# A nanobody against a glutaredoxin domain-containing protein

The target was a glutaredoxin domain-containing protein, possibly a single domain of it, and the binder was a 113-residue nanobody (VHH).

Target sequence: MNKTPIVFSMEGCPHCDNLKKQLKERKIDFIEKDVDKKENEVLYESFSKKVDSTYLPAVLIGKKAFIAEKSYKTIDQAVDIIESYLQELSHRENR

Starting nanobody: QVQLQESGGGLVQAGGSLRLSCAASGNVGIIYDMGWYRQAPGKEREFVAAIKYRGRTNYADSVKGRFTISRDNAKNTVYLQMNSLKPEDTAVYYCASITRSYWGQGTQVTVSS

Modelled complex:
């Protein structure tokens, strides 16, 4: 299972910028997918239909999604639950 | 889940203007794609205008030059400025995401001759 977070974002999204900034501050590597770029269109359309949301920012880790307004209500909360989930995955592998 | 709330409809004379708003729920998220559709009595729902996150817009031919879609990403709000209104613009106007997973309740626009 790929554990590297995928961050769906766009230009001019202050909360997307804040999420990316806070992930970097916590030394959490991630792959950014700008939803406006053609190369990401199919992936984001499929993802957004599966989770029934086009809210940004959104984060995908393996099969687990973290969706603005569904999974979290603040960016501080988002980063906390993402970090906790990554630590949980790390414990499963190191047992 | 996502909730969309249209406002700004009403009764206006032909040639007049109205500004519709569509507020999406949320404190932290924004909706990437938003659009407006309309349905007149006895007719199918039709596309009016759409706007992407970077401000790229599409319009139905029947409204080009008269309607302008815009968005305020910080407020999760999309606007439809309707100018030079005609009786044939009379309809319920719906805000929707481009994925069409969710729709607003609709707001009535009535243009009298």
């Amino acid at each position: 299972m790929n554990k590297t977070p995928i961050v769906f974002s766009m230009e001019g999204c202050p909360h997307c910028d804040n999420l990316k900034k806070q992930l970097k501050e916590r030394k959490i590597d991630f792959i950014e997918k700008d939803v406006d770029k053609k190369e990401n269109e199919v992936l984001y359309e499929s993802f957004s239909k599966k989770v029934d949301s086009t809210y940004l920012p959104a984060v995908l880790i393996g099969k687990k999604a973290f969706i603005a307004e569904k999974s979290y209500k603040t960016i501080d909360q988002a980063v906390d639950i993402i970090e906790s989930y990554l630590q949980e995955l790390s414990h499963r592998e190191n047992r | 889940q996502v909730q969309l709330q249209e406002s700004g409809g009403g009764l206006v004379q032909a040639g007049g203007s109205l500004r519709l708003s569509c507020a999406a729920s949320g404190n932290v998220g924004i909706i990437y794609d938003m659009g407006w559709y309309r349905q007149a009595p006895g007719k199918e729902r039709e596309f009016v205008a759409a706007i992407k996150y970077r401000g790229r817009t599409n319009y139905a031919d029947s409204v080009k030059g008269r309607f302008t879609i815009s968005r305020d990403n910080a407020k999760n709000t999309v606007y439809l400025q309707m100018n030079s209104l005609k009786p044939e613009d009379t309809a319920v106007y719906y805000c929707a995401s481009i994925t069409r997973s969710y729709w607003g309740q609709g707001t009535q626009v009535t243009v009298s001759s």

The site combined the target's loop residues M10, E11, V35, D36, D52 to P57, A68, E69 and Y72 to T74 with helical residues including H15, E41, Y44 and I75. Numbering runs sequentially along each chain and follows no antibody scheme.

All structures and binding outcomes here came from a prediction model, and none was measured experimentally. Swaps always refer to the nanobody. Each variant was compared with the parent sequence, the best design at that point.

## CDR1 and CDR2

G26->L, in CDR1, left the design about level in silico. The model could not place the starting nanobody on the target with confidence, and the same held with leucine, so there were no reliable contacts to compare.

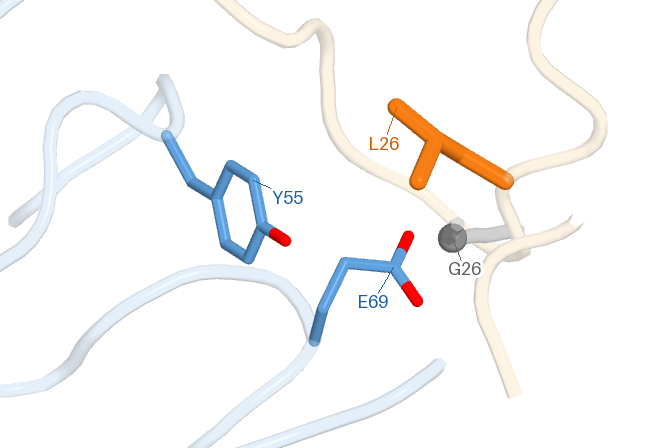
G26->L near target Y55 and E69, with the old side chain in gray, the new one in orange and target residues in blue. Dashes in these pictures mark polar contacts in a single prediction; the text follows the consensus of the predictions, so the two can differ.

Y32->N in CDR1, paired with R54->K in CDR2, underperformed in silico. The first swap removed an aromatic ring and the second kept a positive charge. Placement remained uncertain, so contacts could not explain the decline.

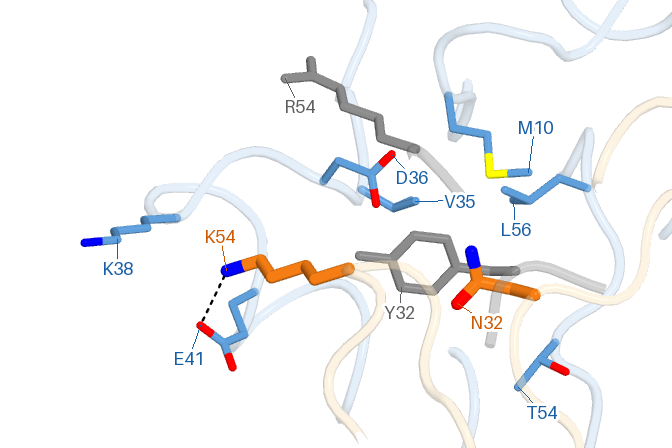
Y32->N and R54->K with target M10, V35, D36, E41 and T54.

With G29->F and I30->T, both in CDR1, the modelled interface improved, and the pair entered the parent sequence. The nanobody now had a credible placement. F29 lay against target H15, Y55, A68, E69, Y72 and K73, while T30 touched target M10 and formed a backbone-to-backbone hydrogen bond with target L56. A ring offers far more surface to bury than glycine and may have anchored the loop, although this variant could not separate the two swaps.

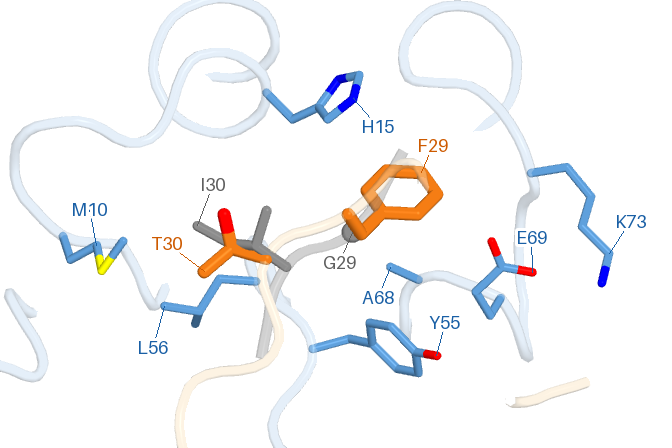
G29->F and I30->T among target M10, H15, Y55, L56, A68 and E69.

## CDR3, CDR1 and the target's D52 to P57 loop

T99->D, in CDR3, made the modelled interface deteriorate sharply. Threonine had only grazed target D52, and with aspartate the model no longer settled on a placement. Repulsion between the two carboxylates may have unsettled this particular parent, but there was no dependable structure to confirm it.

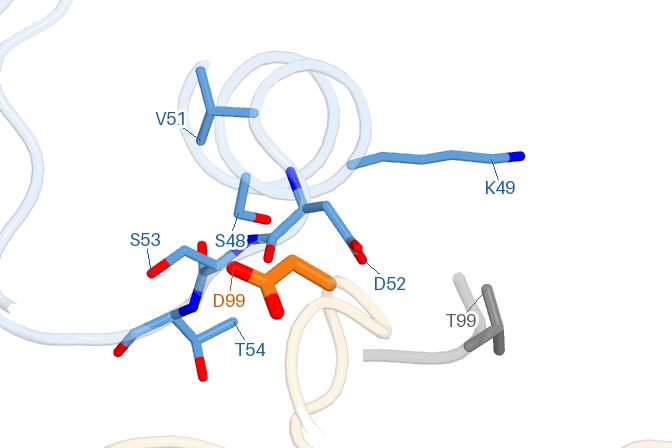
T99->D laid onto the earlier design's pose, near target K49, D52, S53 and T54.

Predicted affinity increased greatly with D33->I in CDR1 and I98->T in CDR3, and both were carried forward. Position 33 kept its backbone hydrogen bond and packing with target T54, but no longer brought a charge there. T98 rested against target D52 and S53 as isoleucine had, and added a hydrogen bond to D52, a natural partner for a hydroxyl. The binder's F29 also gained contact with target T74 and I75 and a backbone hydrogen bond to E69. Either swap, or both, could have driven the gain.

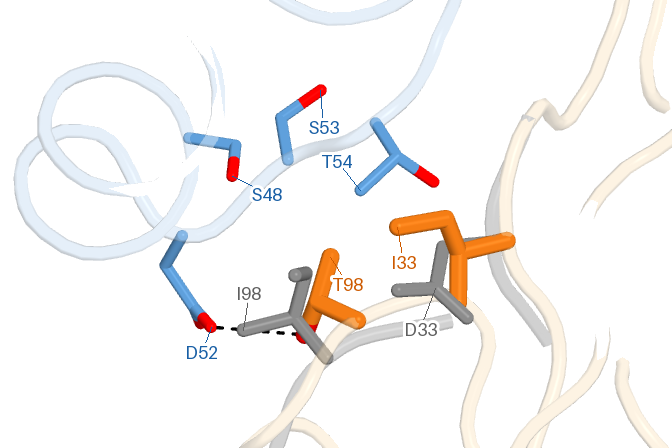
D33->I and I98->T beside target D52, S53 and T54.

The double reversion F29->G and T98->I was far inferior by the score. Glycine kept the backbone bond to target E69 but gave up all the ring's packing, while isoleucine lost the bond to target D52 and only brushed T54. The binder's R54 also lost its salt bridge with target D36. New contacts from binder residues 25, 27 and 28 evidently did not compensate.

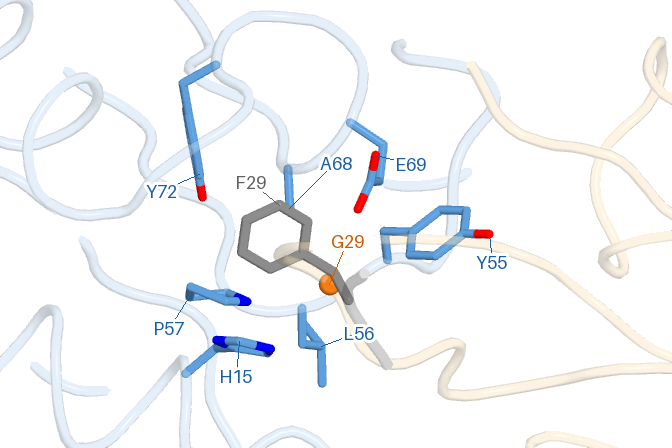
F29->G, one of the two swaps, with target H15, Y55, P57, A68, E69 and Y72.

S101->K, in CDR3, was predicted to bind more weakly. Serine had hydrogen bonded to target D52, whereas lysine made only slight contact with it. Opposite charges might have been expected to pair, but the short hydroxyl side chain seemed better placed than a long, flexible amine.

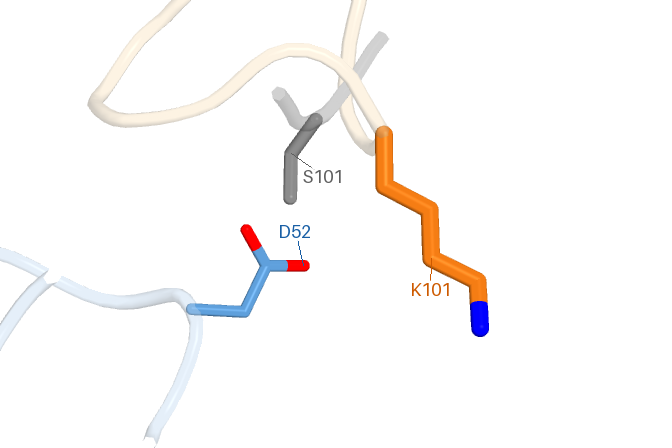
S101->K next to target D52.

Restoring two starting CDR1 residues, F29->G and T30->I, decreased predicted affinity steeply. I30 retained the backbone bond to target L56 and the contact with M10, and added packing against C13 and L56. G29 merely skimmed the surface that phenylalanine had covered. The missing ring was therefore the likelier cause, although both positions changed.

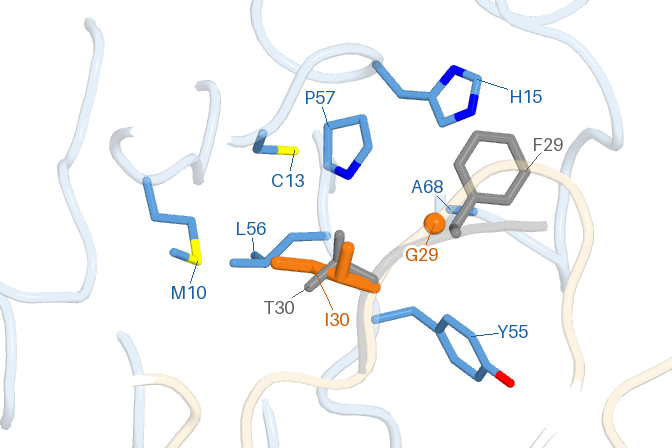
F29->G and T30->I with target M10, C13, H15, Y55, L56 and P57.

T99->D, tried again on the current parent sequence, left the score essentially unchanged. Threonine had been lightly touching target K49, and aspartate sat close to the like charge of target D52. The swap that had been so costly earlier was now tolerated, perhaps because the interface was better secured elsewhere. It offered no advantage, so T99 stayed.

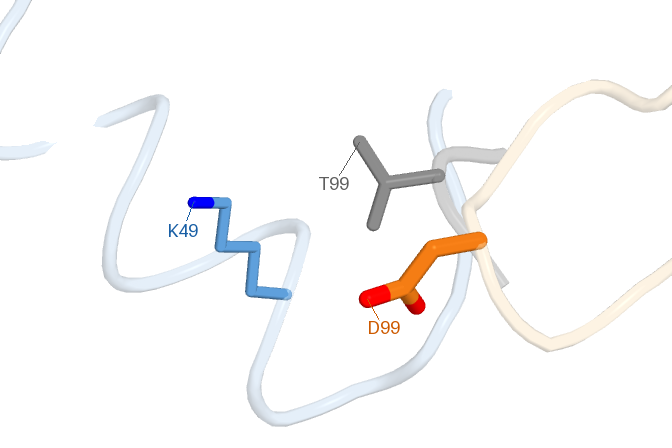
T99->D near target K49.

F29->G combined with I33->S underperformed badly in silico. Both positions kept their backbone hydrogen bonds, to target E69 and T54 respectively, but lost their packing. Contacts between binder Y32 and target M10, and between binder T98 and target D52, were lost as well. Backbone bonds, including new ones from binder S25 and N27, appeared to be a poor substitute for buried side-chain surface.

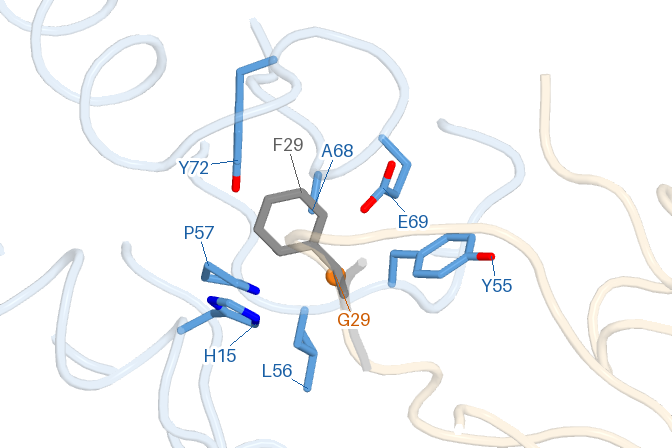
F29->G, one of the two swaps, facing target H15, Y55, L56, P57 and Y72.

The variant with Y32->W and T98->N was predicted to bind much more weakly. Y32 had lain against target M10, V35, D36, Y44, T54 and L56, hydrogen bonding to D36 and the backbone of V35. Tryptophan reached target E41 and E45 but lost both of those bonds and the M10 contact, plausibly because it is bulkier and has no hydroxyl. N98 bonded to the backbone of target D52 in place of threonine's hydrogen bond and lost contact with S53. Either change could have contributed.

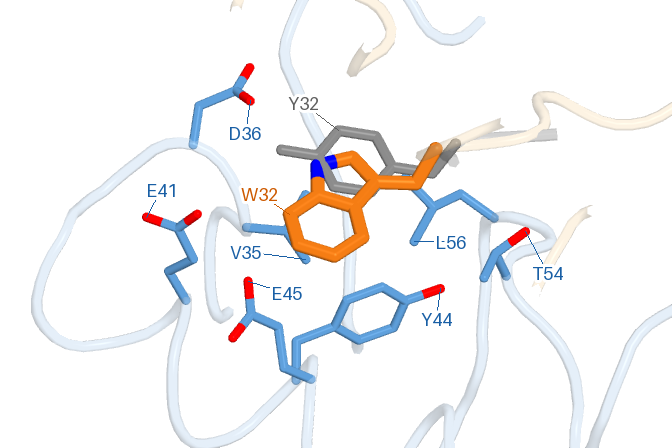
Y32->W, one of the two swaps, among target V35, D36, E41, Y44, E45 and L56.

## Around target Y55 and its neighbors

S97->I, in CDR3, outperformed the parent sequence in silico and was kept. Serine had made only glancing contact with target T54 and Y55. Isoleucine settled against Y55, and the binder's N27 came into contact with that tyrosine too. A branched hydrocarbon side chain suits an aromatic surface, so better nonpolar packing probably explained the gain.

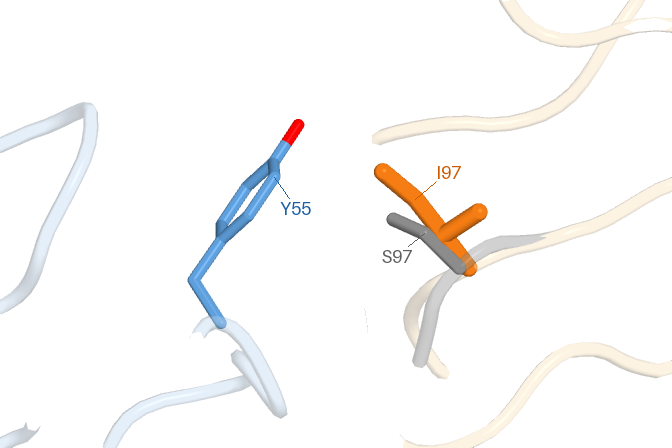
S97->I against target Y55.

Under F29->S and T98->N, the modelled interface deteriorated markedly. Serine touched only target Y55, abandoning the ring's broad contact from H15 to I75 and the backbone bond to E69. N98 stayed against target D52 but hydrogen bonded to the backbone of T54 instead. Two established interactions were disturbed together, so the loss could not be assigned to one.

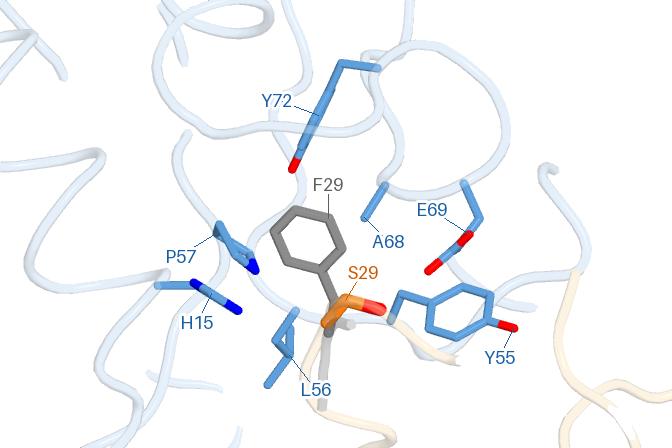
F29->S, one of the two swaps, with target H15, Y55, P57, A68, E69 and Y72.

F29->D alone decreased predicted affinity by a wide margin. Aspartate touched target H15 and hydrogen bonded to it, but lost the contacts with P57, A68, E69 and Y72 to I75. The binder's V28 also lost its backbone bond to target E69. This variant isolated position 29. Together with the glycine and serine variants, it suggested that the pocket needed a large nonpolar group, which a single polar bond could not replace.

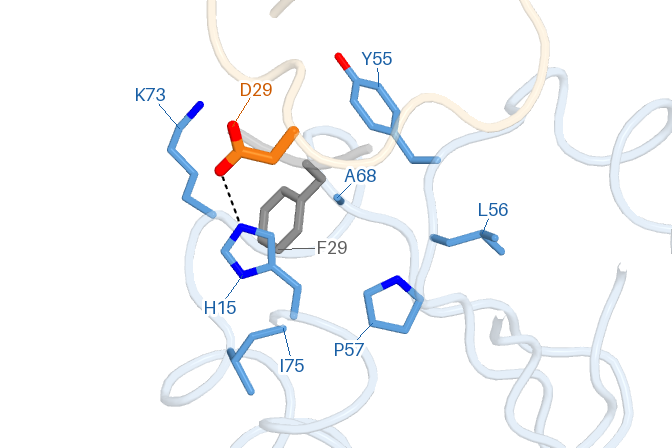
F29->D with target H15, Y55, P57, A68, K73 and I75.

I33->L with T98->I proved far inferior by the score. Leucine made the same contacts with target T54 as isoleucine had. I98, however, lost the hydrogen bond and packing with target D52, and binder N27 and I97 both came away from target Y55. The contacts pointed toward the missing hydroxyl at position 98, though an effect of leucine's different branching could not be excluded.

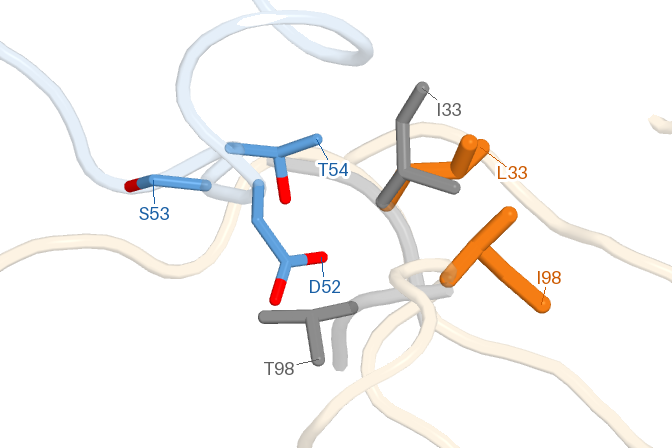
I33->L and T98->I beside target D52, S53 and T54.

## The target's E69 region and V35 to Y44 face

V28->R, in CDR1, made no appreciable difference to predicted affinity and was not kept. Valine had contributed a backbone hydrogen bond to target E69. Arginine formed a salt bridge with E69 and a backbone bond to target H15, but also lay against the positively charged target K73. Meanwhile, binder F29 lost its P57 contact and its bond to E69. Gains and losses seemed to cancel.

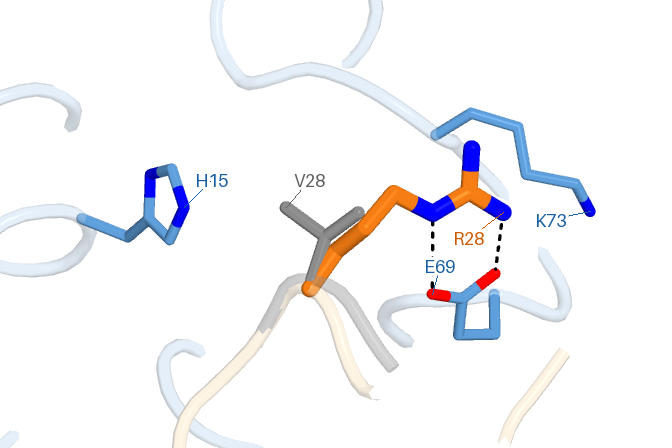
V28->R with target H15, E69 and K73.

Y32->I, together with R56->K in CDR2, was predicted to bind far more weakly. Isoleucine kept contact with target M10, T54 and L56, but lost V35, D36 and Y44, including tyrosine's hydrogen bonds to the first two. R56 had formed a salt bridge with target E41, despite the nearby positive K38, whereas lysine found no stable partner. Both replacements were shorter and may have failed to reach this face, so keeping the charge or the hydrophobic character was apparently not enough.

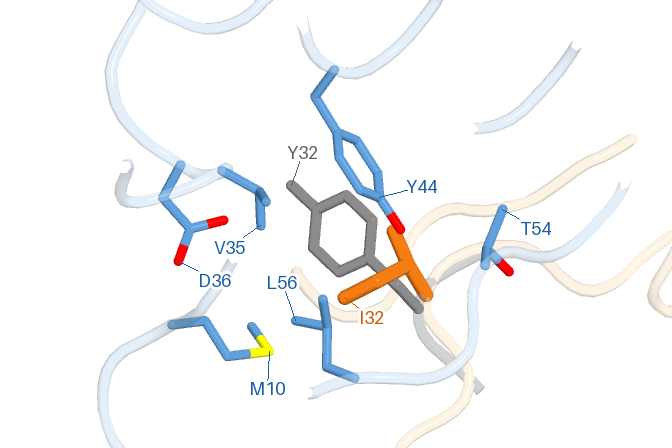
Y32->I, one of the two swaps, with target M10, V35, D36, Y44, T54 and L56.

I97->F underperformed in silico. Phenylalanine lay against target Y55 just as isoleucine had, but binder V28 and F29 lost their backbone bonds to target E69, and F29 traded contact with P57 for Y55. The larger ring may have nudged CDR1 aside. Similar shifts had accompanied the neutral V28->R, however, so they did not fully explain the decline.

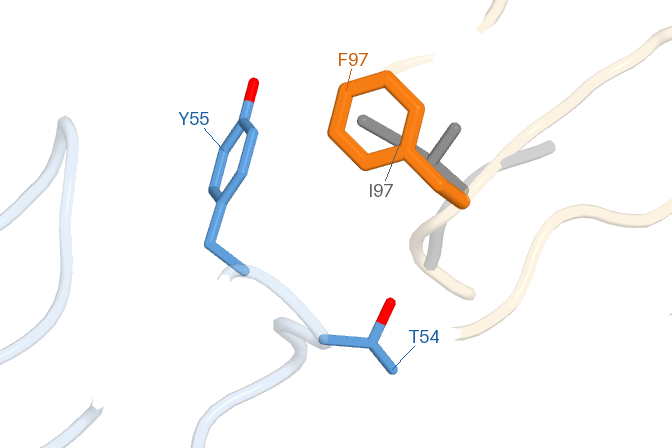
I97->F beside target T54 and Y55.

## The whole interface

The best design carried G29->F, I30->T, D33->I, S97->I and I98->T. It was far superior to the starting nanobody by the score, and its interface was predicted with confidence.

Final nanobody: QVQLQESGGGLVQAGGSLRLSCAASGNVFTIYIMGWYRQAPGKEREFVAAIKYRGRTNYADSVKGRFTISRDNAKNTVYLQMNSLKPEDTAVYYCAITTRSYWGQGTQVTVSS

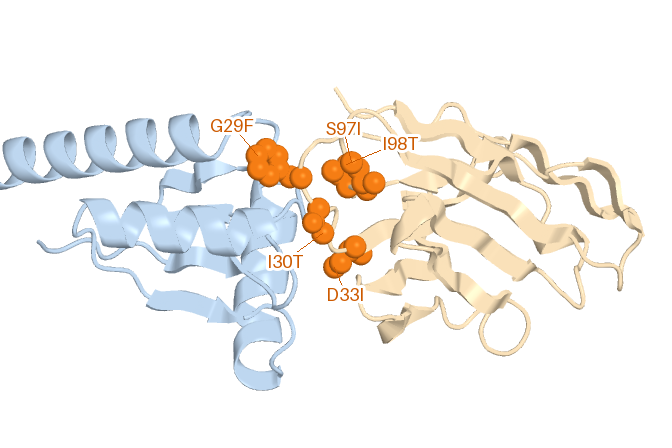
The final complex, with the target in pale blue, the binder in pale orange and side chains that differ from the start as orange spheres.

The predictions favored a large nonpolar ring at binder position 29, filling the pocket formed by target H15, P57, A68, E69 and Y72 to I75. They also favored tyrosine at 32, combining broad packing with hydrogen bonds to target V35 and D36, although it was only replaced alongside other swaps. Binder T30, Y32 and I33 held target T54 and L56 through backbone hydrogen bonds, and at 97 isoleucine suited target Y55 better than either serine or phenylalanine.

Around target D52, the model preferred small hydroxyl side chains, namely serine at 101 and, on the evidence of paired swaps, threonine at 98. Binder T99 and R100 added further bonds to D52. In CDR2, binder K52 and R56 formed salt bridges with target E41, and R54 with target D36, though their individual contributions were not isolated.

The predictions argued against small or acidic residues at 29, lysine at 101 and extra bulk at 97, and less directly against losing the hydroxyl at 32 or 98. Aspartate at 99 was neutral at best, and a new salt bridge from position 28 brought no predicted benefit.